# Side-chain swaps in a minibinder against a leopard gecko galectin

The starting design was a 93-residue minibinder directed at a galectin from Eublepharis macularius.

Target sequence: MANARQCPSNNAAASRPIRIWKMTQLERFLVDESIIVKGKVAAKAKSFAISLGQDASNLYICFKPDLANGIIKCHYKKDGKCGPERTCLSCPFHEGQEVQITFFLEGRDNNTIVTVELPDHTQFRFSSPVRRHVNKYVAVDGDFQQYPDRTQ

Starting binder: DDDEEDDEDVEVTIFGFRLADGSVVMISLNEDPDAESYVPYYPADSDEDDADKERYTAAEAQALLDELRSDPDVEILFRLTERPGRIIIDFDL

Structures and binding changes alike were computed, not measured in the laboratory.

The binder's sixth strand lay along a target strand, with backbone hydrogen bonds running from binder Gly85, Ile87, Ile89 and Phe91 to target Ser34, Ile36 and Lys38. Binder Leu77, Phe78, Ile89 and Phe91 covered a hydrophobic surface including target Ile18, Ile20, Val37, Val138 and Val140. Swaps below always refer to the binder, and each mutant was built from, and compared with, the current lead.

## Ile76Gly, Leu77Tyr and Phe78Ser

Glycine in place of Ile76, tyrosine in place of Leu77 and serine in place of Phe78 gave a large predicted loss in affinity. No reliable pose emerged. In strand 5, Leu77 and Phe78 had covered target Ile18, and Phe78 also Ile20. Serine probably left that surface exposed, though glycine may also have loosened the strand.

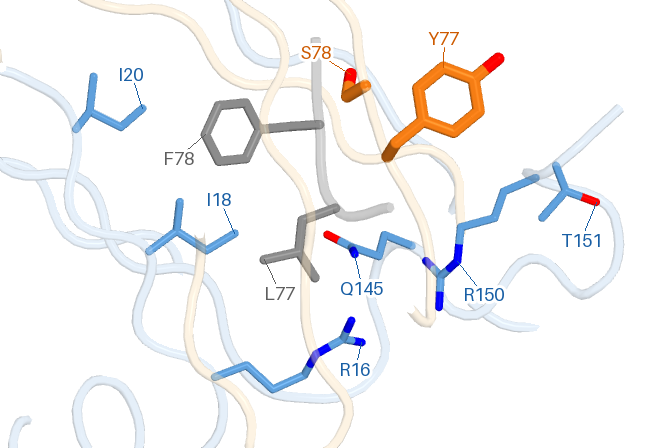
Leu77Tyr and Phe78Ser overlaid on the earlier pose near target Ile18 and Ile20, with old side chains gray, new ones orange and target residues blue. Here and below, any dashes link polar atoms that lie close in one sampled model; some don't hold up in repeat predictions, and the text doesn't count them.

## Ser28Gln and Ala51Pro

With glutamine in place of Ser28 and proline in place of Ala51, binding would probably be improved. Neither position, in strand 2 and a loop respectively, held a steady target contact before or after. The pose shifted and binder Ile88 left target Lys38, which did not explain the gain. This mutant became the current lead.

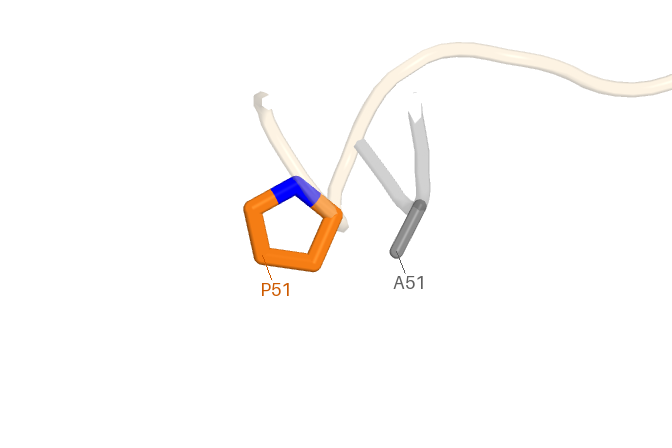
Ala51Pro, with the old binder overlaid on the new pose and no target residue near enough to draw.

## Pro84Tyr and Phe91Tyr

Our calculations indicated that tyrosine in place of both Pro84 and Phe91 strongly disfavored complex formation. The mutant could not be placed with confidence. Both were loop residues: Pro84 had only grazed target Leu30, whereas Phe91 had nestled against target Ile18, Val37, Val140 and Phe144. A hydroxyl may be hard to accommodate in such nonpolar surroundings.

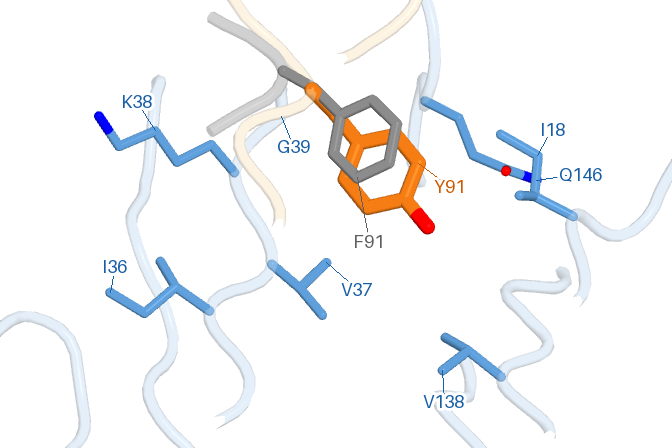
Phe91Tyr among target Ile18, Val37 and Val138.

## Asp50Glu and Asp92Asn

Glutamate in place of Asp50 with asparagine in place of Asp92 was predicted to rank above the current lead, and replaced it. In the loops, Glu50 now brushed target Trp21, while Asn92 stayed against target Gly39 without the old negative charge beside Glu98. The pose also shifted, bringing binder Tyr42 onto target Arg19 and Trp21, so the cause remained open.

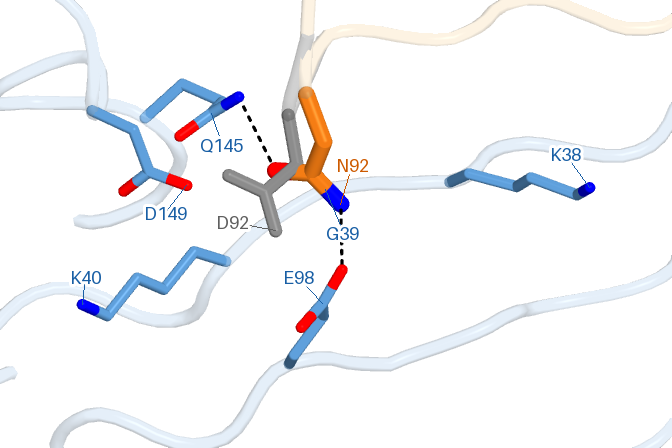
Asp92Asn beside target Gly39 and Glu98.

## Arg18Gln, Glu50Gln and Ile89Met

Our model suggested that glutamine in place of both Arg18 and Glu50, with methionine in place of Ile89, greatly hindered recognition. Yet Met89 retained the strand pairing and the contacts with target Ile20 and Val138, Gln50 rested on target Trp21, and position 18 remained marginal. Binder Asp49 lost a hydrogen bond to target Ser57, but the contacts hardly accounted for so large a drop.

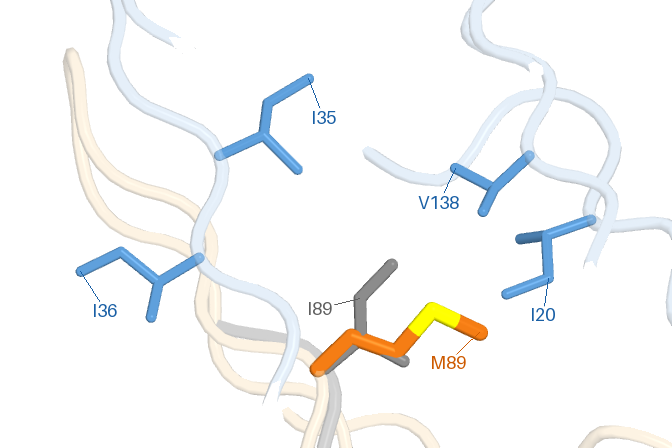
Ile89Met near target Ile20 and Val138.

## Glu75Asn and Arg86Leu

With asparagine in place of Glu75 and leucine in place of Arg86, predicted affinity barely moved. Asn75 reached target Arg150, and Leu86, in strand 6, lay against target Ser34 and Ile36, which arginine had only skimmed. The closer packing brought no evident benefit, and the current lead stood.

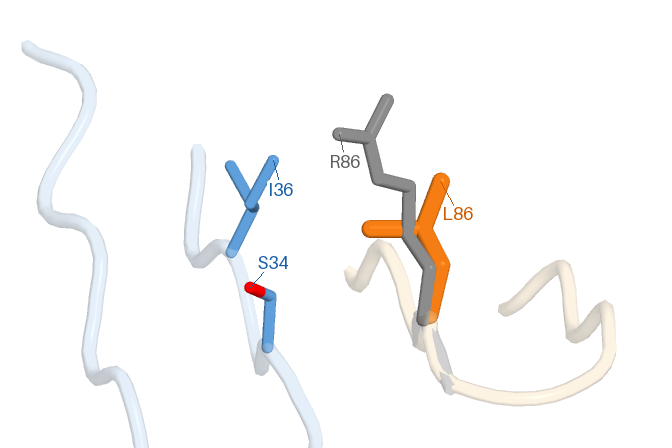
Arg86Leu beside target Ser34 and Ile36.

## Met26Trp, Glu75Tyr and Ile89Asn

Tryptophan in place of Met26, tyrosine in place of Glu75 and asparagine in place of Ile89 produced a steep loss in computed affinity. No dependable pose remained. Met26, in strand 2, had contacted target Ile20 and Trp21, and Ile89 target Ile20 and Val138. Either added bulk or a polar amide could have disturbed this hydrophobic patch.

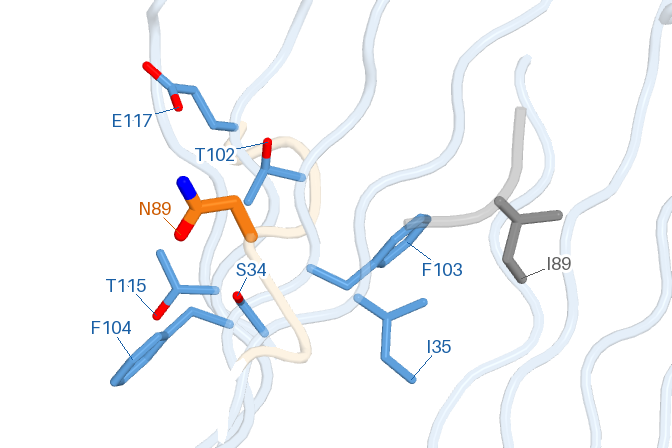
Ile89Asn overlaid on the earlier pose, with target Ser34, Ile35 and Phe103.

## Phe91Asn and Asn92Asp

With asparagine in place of Phe91 and aspartate in place of Asn92, binding would probably be severely compromised. The complex had no credible arrangement. The likelier cause was losing the ring against target Ile18, Val37 and Val140, a surface that a small amide could scarcely cover.

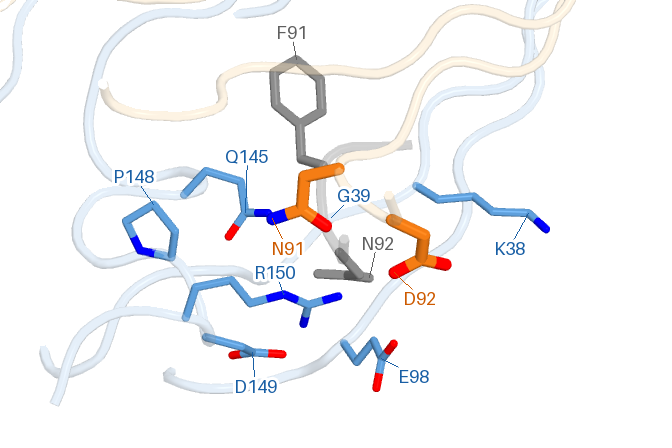
Phe91Asn and Asn92Asp overlaid on the earlier pose near target Lys38, Gly39 and Glu98.

## Ile88Ala and Phe91Arg

Calculations indicated that alanine in place of Ile88 and arginine in place of Phe91 heavily disfavored the complex. Again the pose was uncertain. Ile88 had lain across target Ile36 and Lys38, which alanine is probably too short to do, and arginine brought charge to a position that had faced hydrophobic residues.

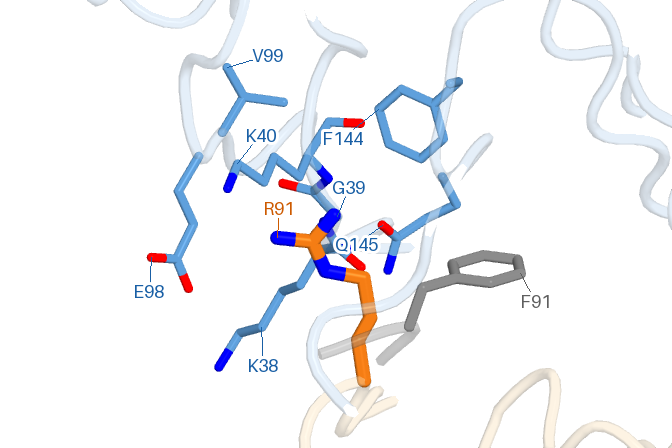
Phe91Arg overlaid on the earlier pose near target Lys38, Phe144 and Gln145.

## Met26Trp, Ile88Val and Asn92Lys

Tryptophan in place of Met26, valine in place of Ile88 and lysine in place of Asn92 put the mutant far below the current lead in the predictions. Lys92 formed a salt bridge with target Glu98, and Val88 kept its partners. Trp26, however, traded target Ile20 for Lys22, and binder hydrogen bonds to target Arg19 and Ser57 vanished. The bulky indole may have cost more than the salt bridge returned.

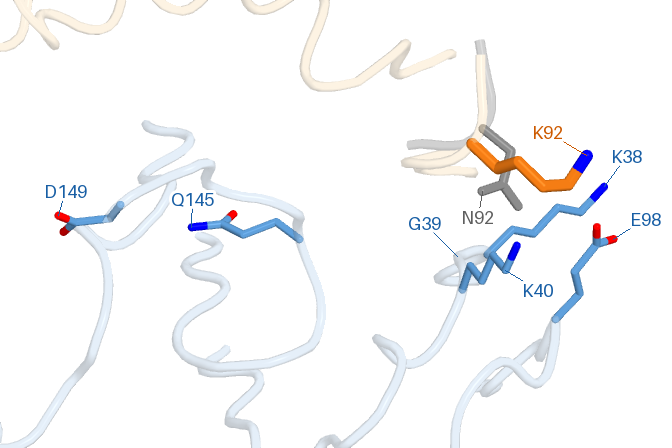
Asn92Lys near target Glu98 and Gly39.

## Ile76Pro, Pro84Gly and Arg86Gln

The model suggested that proline in place of Ile76, glycine in place of Pro84 and glutamine in place of Arg86 enhanced recognition. Pro76 grazed target Tyr147, Gly84 made no steady contact, and Gln86 settled on target Ile36. Elsewhere, binder Val12 met target Lys22 and binder Gln28 hydrogen-bonded to the backbone of target Met23, hinting at an indirect benefit. All three swaps were carried forward.

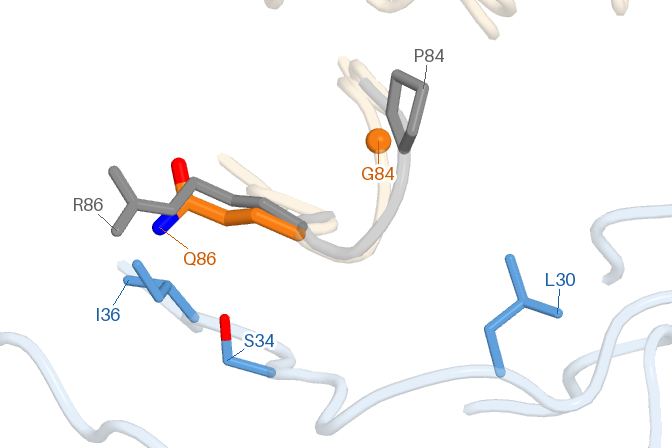
Arg86Gln and Pro84Gly near target Leu30, Ser34 and Ile36.

## Ile87Trp and Asn92Tyr

With tryptophan in place of Ile87 and tyrosine in place of Asn92, predicted affinity moved sharply downward. Trp87 kept its strand pairing and added target Lys136 and Val138, while Tyr92 left target Gly39 for Tyr147 and Pro148. The larger rings may have displaced the binder, since the pose shifted and it lost contacts with target Trp21 and Met23.

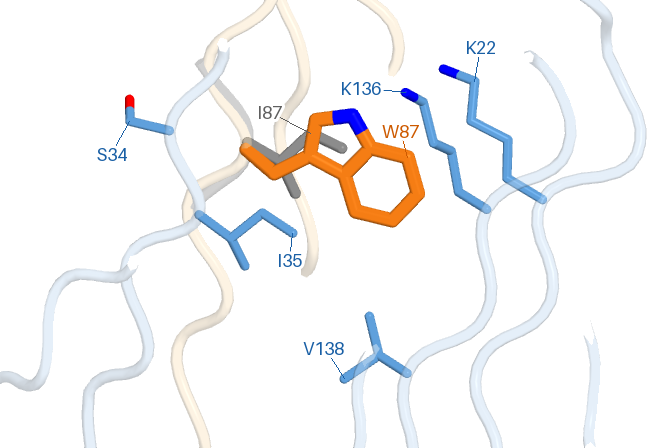
Ile87Trp among target Lys22, Ile35, Lys136 and Val138.

## Leu77Phe and Asp90Glu

Phenylalanine in place of Leu77 and glutamate in place of Asp90 brought a large predicted loss in affinity. Glu90 still rested on target Lys38. Phe77 gained target Ile18 and Gln146 but lost leucine's backbone hydrogen bond to Tyr147. The binder moved, giving up contacts with target Ile20 and Lys22 that perhaps mattered more.

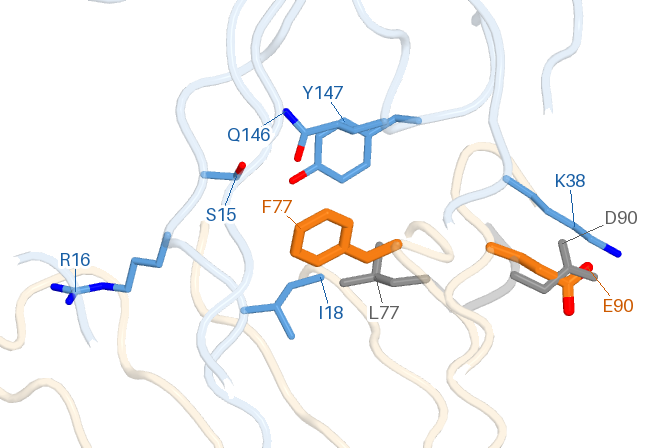
Leu77Phe and Asp90Glu near target Ile18, Lys38 and Tyr147.

## Ile14Thr, Asp49Glu and Leu77Glu

With threonine in place of Ile14 and glutamate in place of both Asp49 and Leu77, binding would probably be compromised. Glu77 made a salt bridge with target Arg16, but Glu49 approached the like-charged target Asp55. Thr14, in strand 1, lost target Lys22, as did binder Val12 and Ile87. Repulsion and lost packing plausibly outweighed the new ion pair.

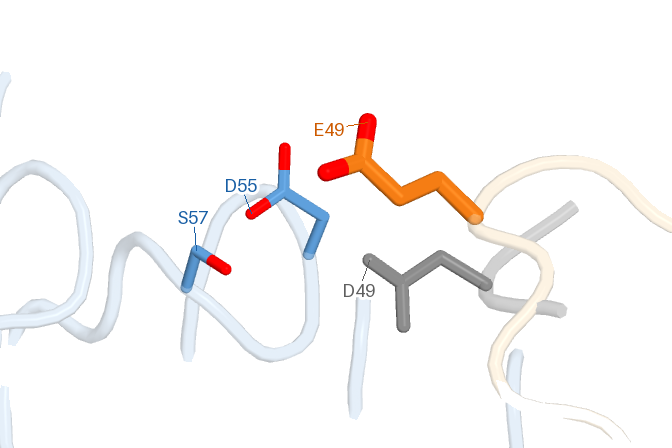
Asp49Glu near target Asp55 and Ser57, with the old binder overlaid on the new pose.

## Glu75Ile and Glu82Gln

Our calculations found isoleucine in place of Glu75 and glutamine in place of Glu82 roughly neutral toward complex formation. In strand 5, position 75 moved from target Tyr147 to Arg150. Gln82 exchanged a salt bridge with target Lys22 for a hydrogen bond, suggesting that a neutral partner could suffice. Neither swap was kept.

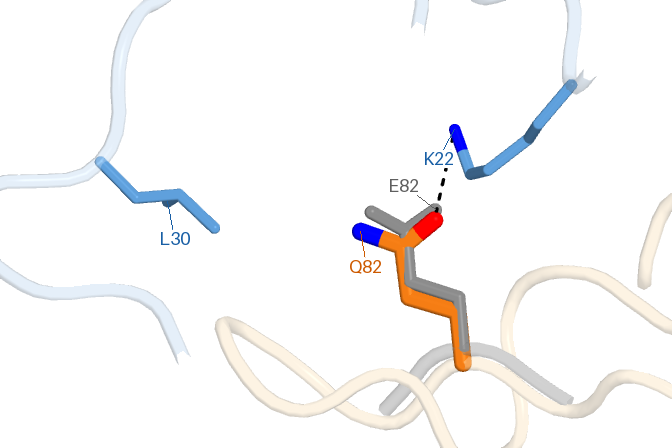
Glu82Gln near target Lys22 and Leu30.

## Tyr38Glu and Asn92Asp

Glutamate in place of Tyr38 with aspartate in place of Asn92 was computed to be about level with the current lead, which was retained. Position 38, in strand 3, lost target Met23, and Asp92 again faced target Glu98. That repulsion seemed cheap, unless something offset it, such as the new hydrogen bond from binder Arg18 to the backbone of target Arg16.

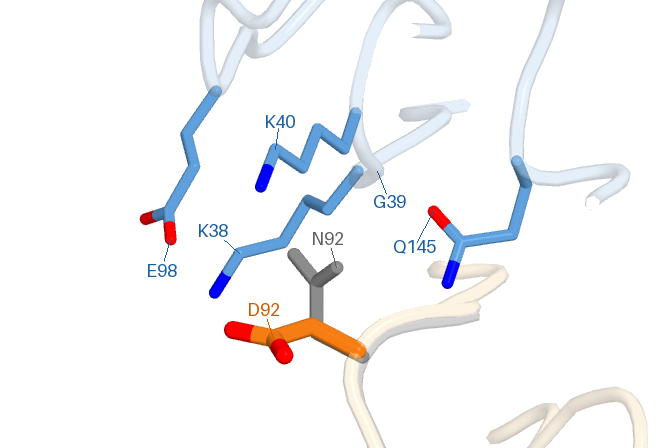
Asn92Asp near target Gly39 and Glu98.

## Glu5Ala, Glu8Pro and Pro40Tyr

Modelling suggested that alanine in place of Glu5, proline in place of Glu8 and tyrosine in place of Pro40 enhanced recognition. Loop positions 5 and 8 made no steady target contact. In strand 3, Tyr40 kept proline's contact with target Trp21, extended to Met23 and hydrogen-bonded to its backbone. A ring offering both packing and a hydroxyl plausibly suited this spot, though it was not tested alone. This mutant became the current lead.

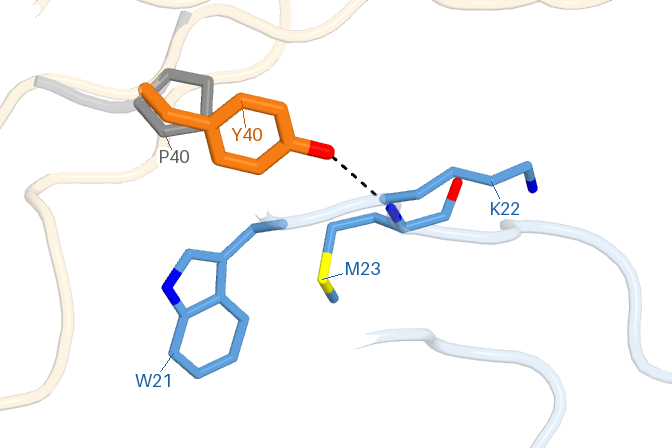
Pro40Tyr beside target Trp21, Lys22 and Met23.

## Met26Phe, Glu82Asp and Asn92Gln

With phenylalanine in place of Met26, aspartate in place of Glu82 and glutamine in place of Asn92, predicted affinity fell steeply. In a shifted pose, Phe26 left target Arg19 and Ile20 for Arg16, Pro17 and Ile18. Asp82 kept the salt bridge to target Lys22 but not the packing, and Gln92 lost target Gly39 and Glu98. As with tryptophan, a rigid ring at 26 may have fitted poorly.

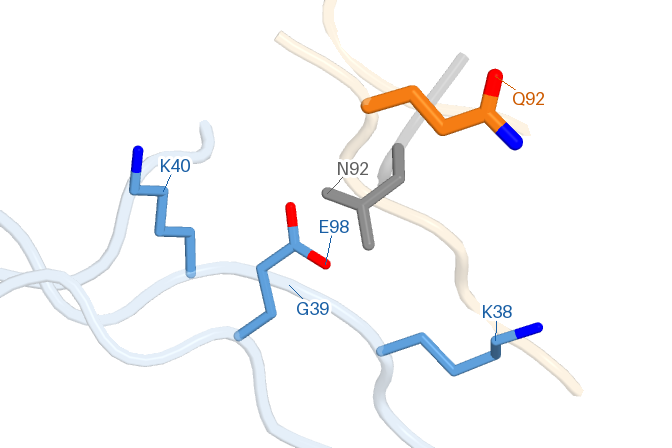
Asn92Gln near target Gly39 and Glu98.

## What the target asks of a binder

The best design was the lead that acquired Ala5, Pro8 and Tyr40, having inherited Gln28, Glu50, Pro51, Pro76, Gly84, Gln86 and Asn92. It was predicted to bind far better than the start, with a confidently modelled interface.

Final binder: DDDEADDPDVEVTIFGFRLADGSVVMIQLNEDPDAESYVYYYPADSDEDEPDKERYTAAEAQALLDELRSDPDVEPLFRLTERGGQIIIDFNL

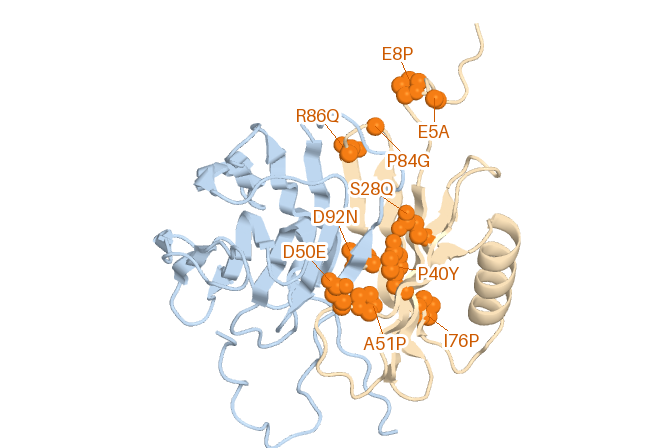
The final complex, with the target pale blue, the binder pale orange and side chains differing from the start as orange spheres.

Because swaps came in groups, the preferences at single positions are inferences. The predictions favored a binder strand paired with target Ser34, Ile36 and Lys38, carrying isoleucines at 87, 88 and 89 and followed by Phe91 against target Ile18, Val37 and Val140. They favored hydrophobic cover for target Ile20 from binder Phe78 and a flexible Met26. Around target Trp21, Lys22 and Met23, they favored the binder's Tyr40 and Tyr42, aliphatic Val12 and Ile14, and polar partners at 28 and 82.

Binder positions 75 and 86 appeared tolerant. The predictions argued against polar or charged replacements at 78, 89 and 91, against aromatic bulk at 26, 77 and 87, and against new salt bridges gained at the expense of existing packing.